Tuning a minibinder against SecB

A methionine near the tail of SecB, the bacterial chaperone that carries proteins toward export, lies beneath several side chains of a 69-residue minibinder. What does the surface around it want from a partner? Nothing here comes from a binding experiment; every structure and every effect is a prediction.

The target, SecB from Enterobacterales: MQLIKNNSLQLEHYHFTECVVVARDVEFDDIQVEGPYPSFSNLKLNSTVNIATPEEDENPNNFLLSLDVECVPEESSSFPYVFKFRVEGIFECSFPENDTEERKRFVVSNGSTMLYGAVREVLINLTSRQKYGPVLLPTTSFANMQPAE

The starting binder: LKIETFKPSIDIKLLDDGLIKVTIKVEYFKNGKPKSSAELEEYYTEDEVKYLMKNGFTEYLDKLYAKLQ

A model of the two together, with the target as the first chain:
Amino acid sequence: MQLIKNNSLQLEHYHFTECVVVARDVEFDDIQVEGPYPSFSNLKLNSTVNIATPEEDENPNNFLLSLDVECVPEESSSFPYVFKFRVEGIFECSFPENDTEERKRFVVSNGSTMLYGAVREVLINLTSRQKYGPVLLPTTSFANMQPAE
Amino acid sequence: LKIETFKPSIDIKLLDDGLIKVTIKVEYFKNGKPKSSAELEEYYTEDEVKYLMKNGFTEYLDKLYAKLQ
Repeated sequence: MQLIKNNSLQLEHYHFTECVVVARDVEFDDIQVEGPYPSFSNLKLNSTVNIATPEEDENPNNFLLSLDVECVPEESSSFPYVFKFRVEGIFECSFPENDTEERKRFVVSNGSTMLYGAVREVLINLTSRQKYGPVLLPTTSFANMQPAE
Repeated sequence: LKIETFKPSIDIKLLDDGLIKVTIKVEYFKNGKPKSSAELEEYYTEDEVKYLMKNGFTEYLDKLYAKLQ
């Protein structure tokens, strides 16, 4: 039974505008691992989420969401890659009907999670045949990203 | 276009005394102009972090980000 249709957020289209993976010059023996993959401990992942709507639309149902995910390890780090991804998605969301800001929050949170999953898959795919082997992006959260003023 | 930008960041560092520092930041911009930002630092033992990782890391992050609100 479904009281509310489970497609209140639709990803209509997405594409990458940037997919960059560069192997660093590090020693294999220096690479810290967690299970089968290089560890993200002592690394900073930088994200940027942009949501765009038309200026003339006061109650939009269509959103352009972009996600950047970047890792540029410090020179002292033994992490084996530098990477940068940018992915853009077009989302349709019409619930709740009467609260544009809540729809926007929903798209930002859930849409970013969807796009982050796409980045994770592309990163591990691109690194799987590279010098130091595959890298798996860690779990993260995009909920509650708007700080109090 | 109306553009809103969110810059979340999480930094997890192992300190020399064995504590783990977790730093969460979010910056919010509207049409390129800064509107708000928040940062939270928390300190944990290794055992506390292992427990959180085993028992709901995503929920843990959600709670930390909620404290920024």

That methionine is target M145, touched by binder F6, P8 and V26. The binder's first strand pairs with a SecB strand through backbone hydrogen bonds, while its second helix rests near target S141. Each round mutates the binder and compares it with the parent sequence, the best design so far.

Would we expect a variant with A38L and L68V to bind less well than the parent sequence? Yes, weaker binding is predicted. Binder A38, on the third strand, has no steady target contact, and L68, in the terminal loop, only grazes target P147 and A148. The variant cannot be placed reliably on SecB, and this round cannot separate the mutations.

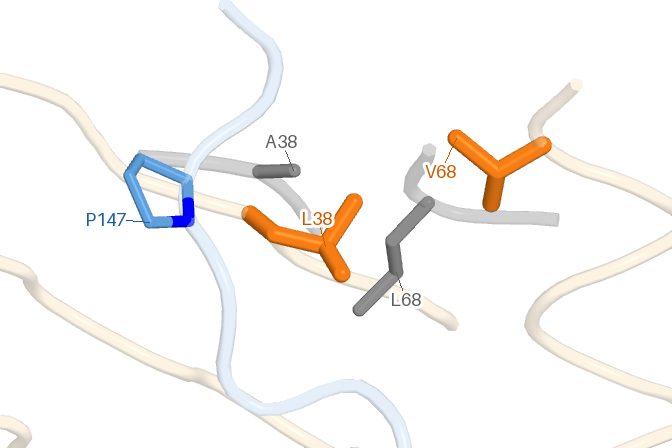
A38L and L68V near target P147, with old side chains gray, new ones orange and target residues blue. Only one of the repeated predictions is pictured each time, with dashes for its possible hydrogen bonds; the discussion ignores those that don't recur across predictions.

Does predicted binding rise after E4D and D11E, both on the first strand? No, it falls. Binder E4 forms a salt bridge with target K104, while D11 brushes target L43. Both mutations keep the charge but alter its reach. With no dependable model of the complex, either could be responsible.

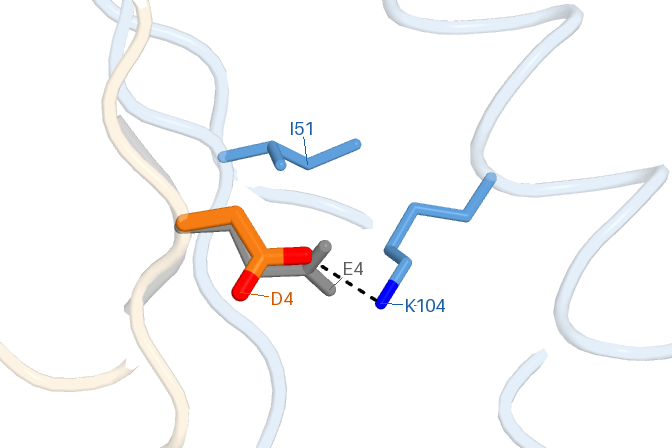
E4D beside target I51 and K104.

Suppose we introduce L1K, E4D and Y28F. Is binding predicted to drop? Yes, it is. Together they put a charge at the binder's tip near target E55, shorten the acid facing target K104, and remove the hydroxyl from a second-strand ring resting on target P147. The binding arrangement becomes uncertain, and no single mutation can be blamed.

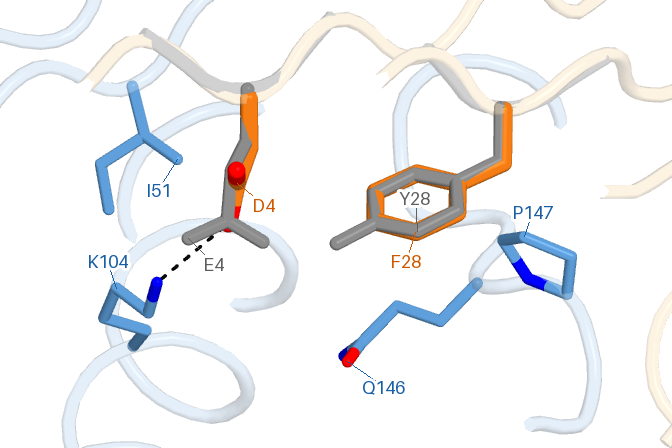
E4D and Y28F with target I51, K104, Q146 and P147.

A colleague thinks A38W binds more poorly than the parent sequence; do the predictions agree? They do. Tryptophan replaces an alanine with no lasting hold on SecB, and no convincing complex emerges. Its bulk may be hard to accommodate, but the contacts do not explain the loss.

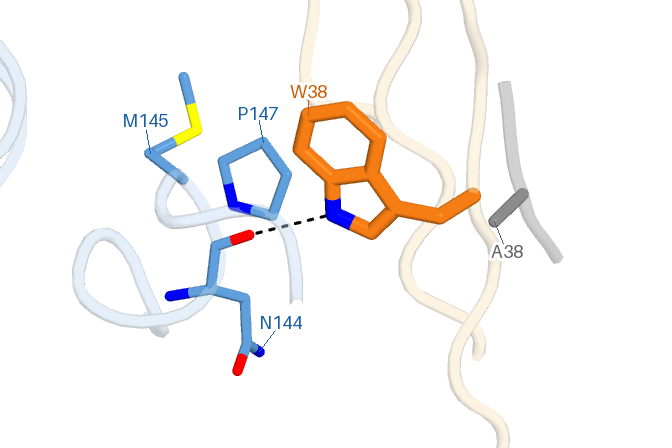
A38W near target N144, M145 and P147.

Does L1I gain or lose predicted affinity? It is predicted to lose affinity. Binder L1 only skims target T53, P54 and E55, yet its isomer leaves the binder without a settled position. Such faint contacts offer no explanation.

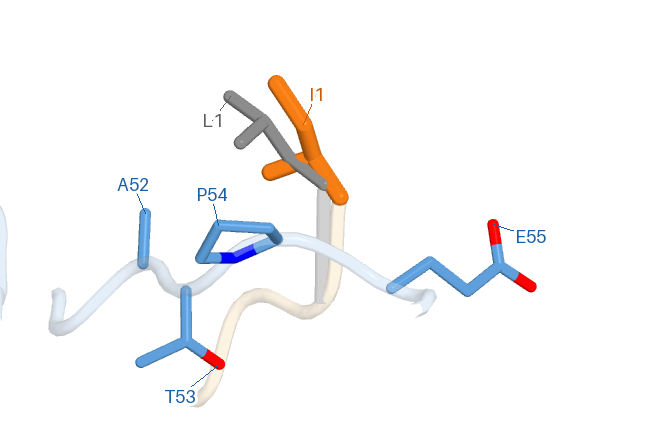
L1I beside target A52, T53, P54 and E55.

Is weaker binding predicted for F6L with K13W? Yes, the predicted loss is large. The binder's F6 ring lies against target V49, V108, M145 and Q146, whereas K13, farther along the strand, hardly meets target N42. A smaller leucine might fill that largely hydrophobic patch poorly, but the variant has no reliable placement, and the tryptophan may contribute.

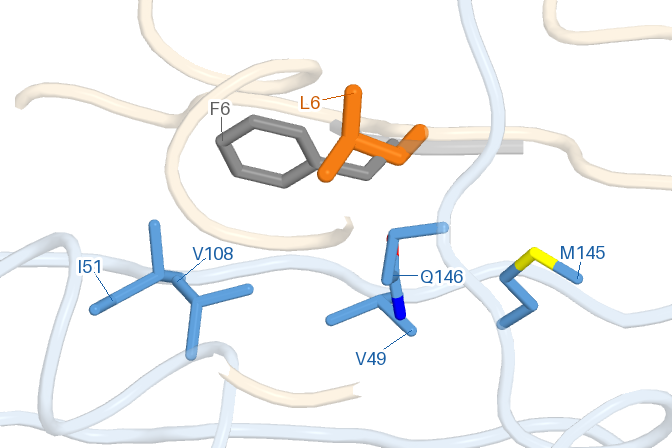
F6L among target V49, I51, V108, M145 and Q146.

Does computed binding improve after I10E? No, it declines. Binder I10, on the pairing strand, lightly touches target L45, and the variant finds no clear docking arrangement. A charge may be unwelcome beside that leucine, or glutamate may support the strand less well.

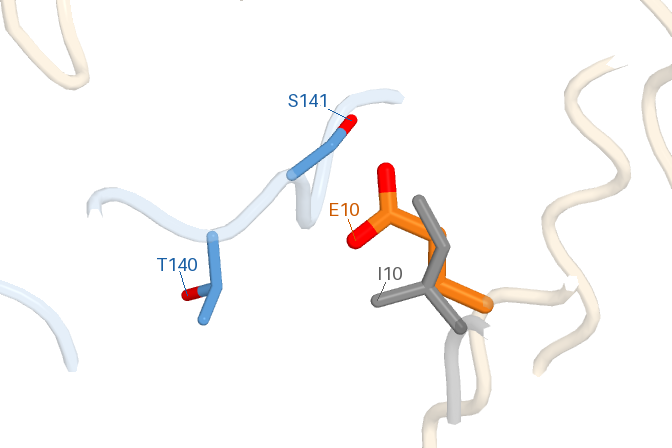
I10E near target T140 and S141.

Assume L68V is made alone. Is binding predicted to drop? Yes. The shorter side chain leaves the complex poorly defined, so this mutation is harmful even without A38L. Why is unclear, given how lightly binder L68 meets target P147 and A148.

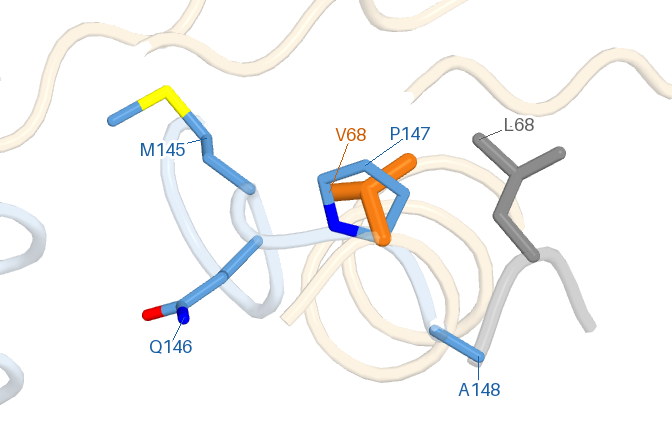
L68V laid onto the earlier design's pose, near target M145, Q146, P147 and A148.

Is it true that D62Q, in the second helix, weakens predicted binding? No, it is predicted to strengthen it. Binder D62 hydrogen-bonds to target S141, while glutamine merely brushes S141, A143 and N144. Elsewhere, binder S36 and A38 settle against target P147 as Y28 leaves it, and binder K35 reaches target E149. The gain may come from this repositioning. D62Q joins the parent sequence.

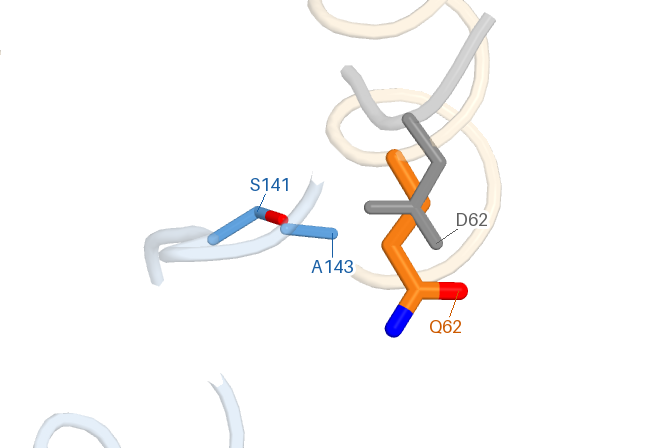
D62Q beside target S141 and A143.

Do F6I and I12F together gain or lose computed affinity? They are predicted to lose a great deal. The first removes the ring from the patch around target V108. The second enlarges a residue that leans on target S41 and pairs with the backbone of N42 and L43. No trustworthy complex remains to show which matters.

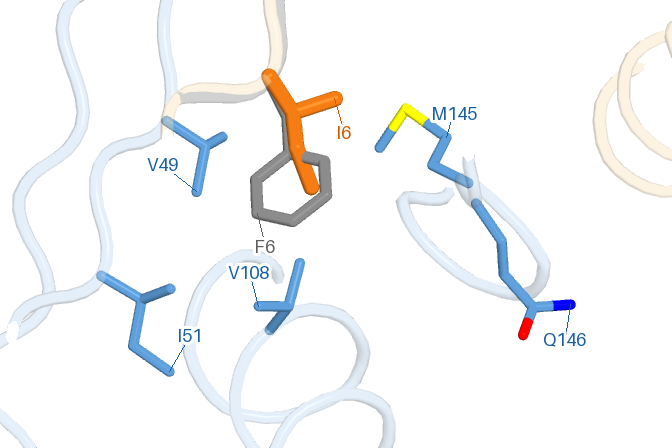
F6I among target V49, I51, V108, M145 and Q146.

Would we expect F6I alone to bind less well than the parent sequence? Yes, it is predicted to bind far less well, again with no secure placement. This mutation suffices for a large loss, which suggests that this parent sequence depends on the ring's packing against target V49, V108, M145 and Q146.

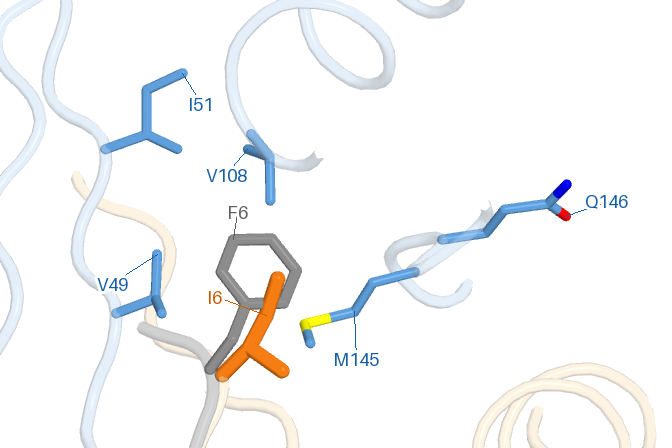
F6I with target V49, I51, V108, M145 and Q146.

Does predicted binding rise when F6I is joined by P8Q? Yes, it rises greatly. Binder I6 keeps the backbone bond to target V49 but gives up the ring's packing. Binder Q8 keeps its backbone bond to target S47, and exchanges proline's packing on F142 and M145 for a hydrogen bond to T140. Farther off, binder G56 bonds to the backbone of target T139, and binder M53 meets target F40.

What separates this from the previous round? Only P8Q, so it earns the credit in this background, although it is never tested with F6. Proline lacks a backbone NH and fits strands awkwardly; glutamine plausibly regularizes the strand while reaching the target loop, making the ring dispensable. Both mutations are carried forward.

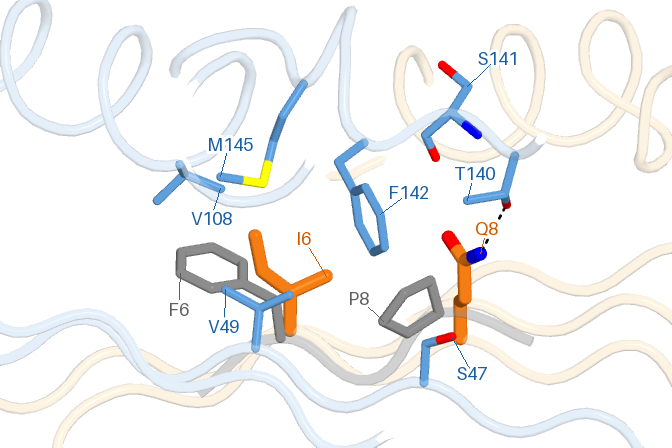
F6I and P8Q with target S47, V49, V108, T140, S141, F142 and M145.

Suppose we add I6T and E46Y. Is binding predicted to drop? Yes, it drops. Binder T6 retains the strand pairing and gains packing and a hydrogen bond with target M145. In the first helix, E46 scarcely reaches target Q32, whereas Y46 bonds to target S39. However, binder Q8 loses its bond to target T140, which may outweigh these additions. Neither mutation is isolated.

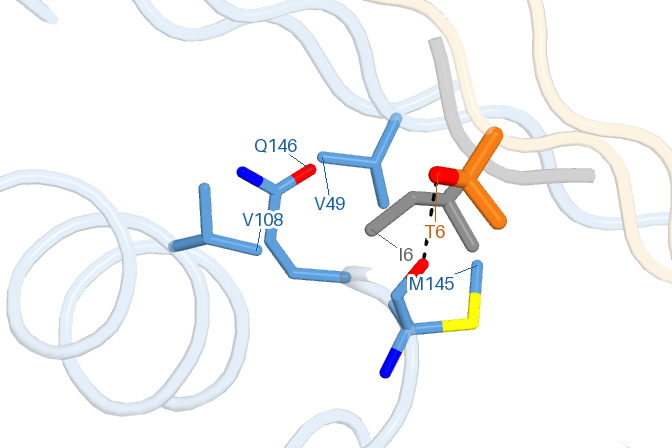
I6T near target V49, V108, M145 and Q146.

My colleague expects K54D with Q69I to bind more poorly; is that the prediction? It is. Binder K54, in the first helix, forms a salt bridge with target E34, which aspartate cannot do. Binder K50 takes over that bridge, but G56 loses its backbone bond to target T139. Position 69 stays clear of SecB either way, making the charge reversal the likelier, though unproven, cause.

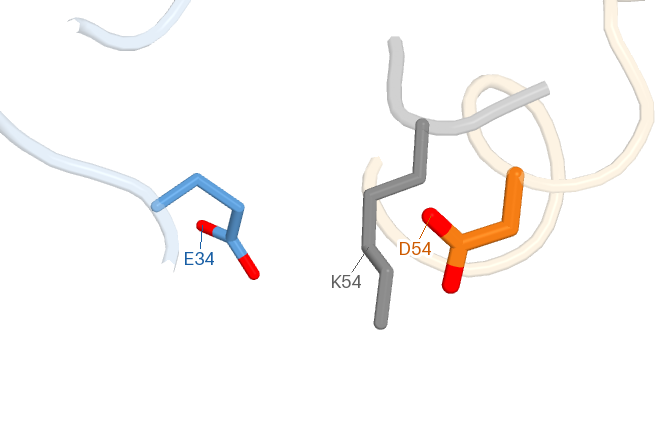
K54D with target E34.

Does a variant with I12F, L61F and Q62D gain or lose modelled affinity? It gains predicted affinity. Binder F12 preserves the backbone pairing and extends its packing from target S41 to L43 and L45, leucines well suited to an aromatic ring. Binder F61 rests on target T140, which leucine only grazed, and D62 restores the hydrogen bond to target S141. Binder Q8 also bonds to the backbone of S141, and K13 forms a salt bridge with target E74.

The credit is shared, and all three mutations enter the parent sequence. Since winning variants both remove and restore D62, its value probably depends on its surroundings.

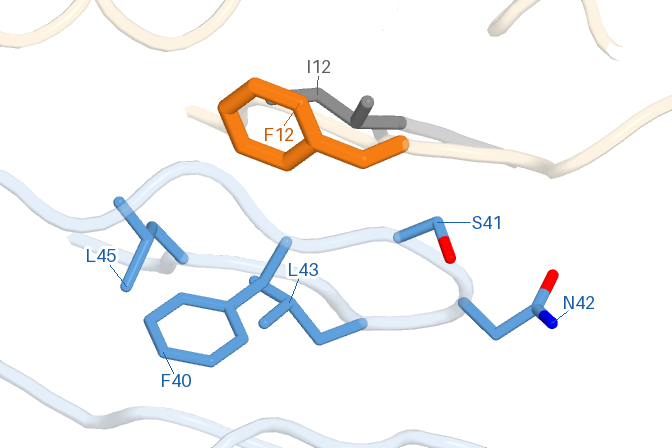
I12F beside target F40, S41, N42, L43 and L45.

Is A66G expected to bind less well than the parent sequence? No, comparable binding is predicted. Neither residue at this second-helix position makes steady contact with SecB, consistent with the lack of effect. The parent sequence keeps alanine.

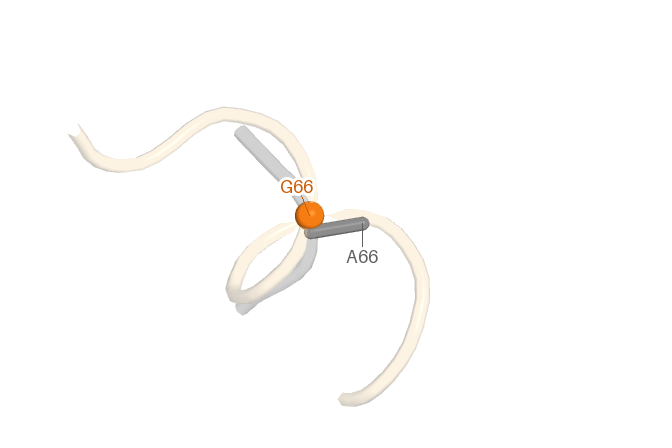
A66G, with no target residue close enough to be drawn.

Does modelled binding rise after G56A? No, it falls. Glycine, in the loop between the binder's helices, sits lightly against target P138 and T139. Alanine packs on T139, but binder T58 and Y65 lose their hydrogen bonds to the backbone of target T140 and S141. The added methyl may nudge the second helix out of place.

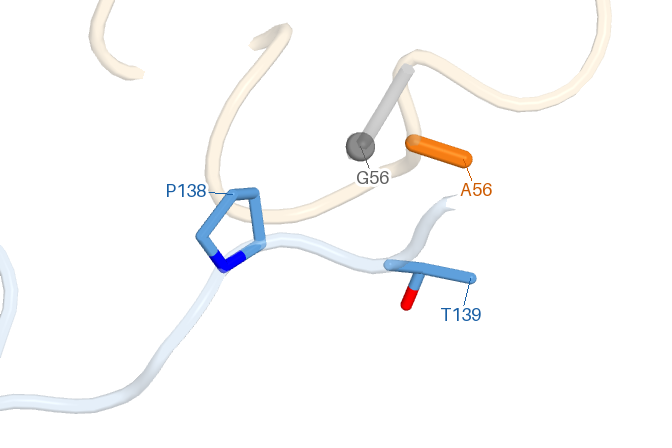
G56A beside target P138 and T139.

Assume S9Q, E46N and G56R are introduced. Is binding predicted to drop? Yes, sharply, and the binder's position becomes doubtful. Binder S9 had rested on target K44, and E46 had brushed target S39. Crowding by arginine at position 56 would fit the alanine result, but the other mutations may share the blame.

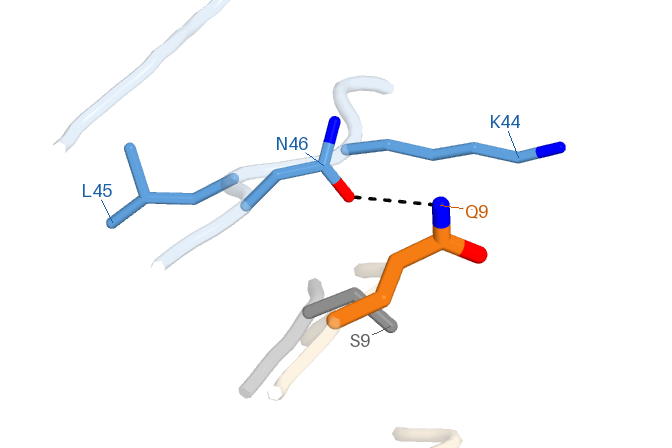
S9Q near target K44, L45 and N46.

Is it true that E4D with I20L is predicted to bind more poorly than the parent sequence? Yes, far more poorly. Binder D4 keeps the salt bridge to target K104 but loses glutamate's packing against it, and second-strand L20 retreats from target S41. Binder Q8 loses its bonds to target T140 and S141, and F12 slips off target L43. Small changes in shape apparently disturb distant contacts, though we cannot say which mutation is responsible.

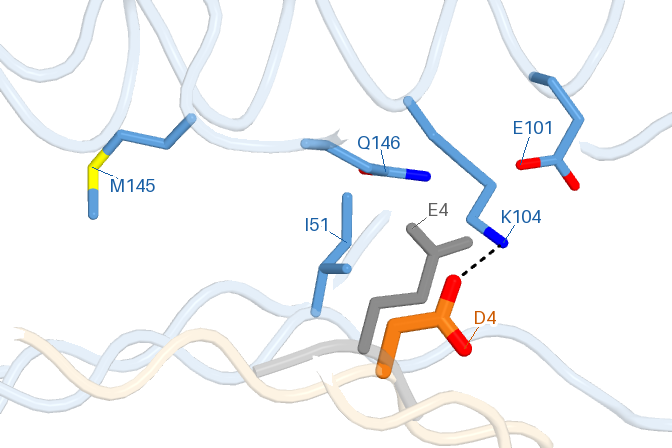
E4D with target I51, E101, K104, M145 and Q146.

The best design overall carries F6I, P8Q, I12F and L61F, with position 62 back at aspartate. It is predicted to bind far better than the start, through a confidently modelled interface.

Its sequence: LKIETIKQSIDFKLLDDGLIKVTIKVEYFKNGKPKSSAELEEYYTEDEVKYLMKNGFTEYFDKLYAKLQ

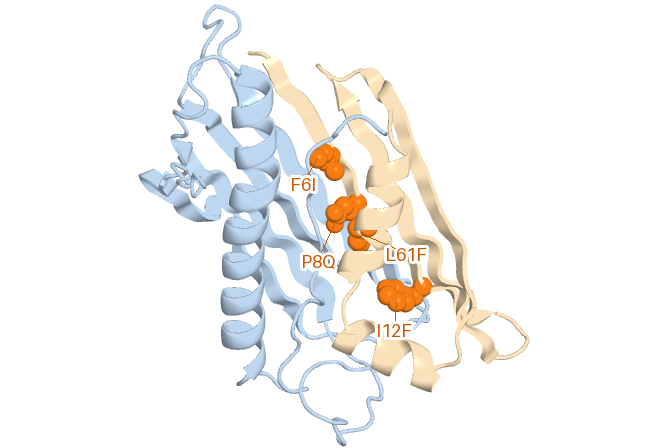
The final complex, with the target pale blue, the binder pale orange and side chains that differ from the start as orange spheres.

What, then, does SecB want? The predictions favor a binder strand whose even positions, from 2 to 14, hydrogen-bond along target T53 to N42. They favor glutamate at binder position 4 for target K104, glutamine at 8 for T140 and S141, an aromatic ring at 12 for L43 and L45, and lysine at 13 for E74. Isoleucine serves at position 6, against target M145, when Q8 accompanies it.

The predictions also favor holding the target loop from P138 to A143 with the binder's second helix: rings at 57, 61 and 65, hydrogen bonds from T58, D62 and Y65, and a compact glycine at 56 just before it. They argue against shrinking F6 while P8 remains, placing an acid at 10, enlarging G56, and making L1I, A38W or L68V, at least in the starting background. Aspartate at 4 or 54 also looks unfavorable, although each is tested only alongside other mutations.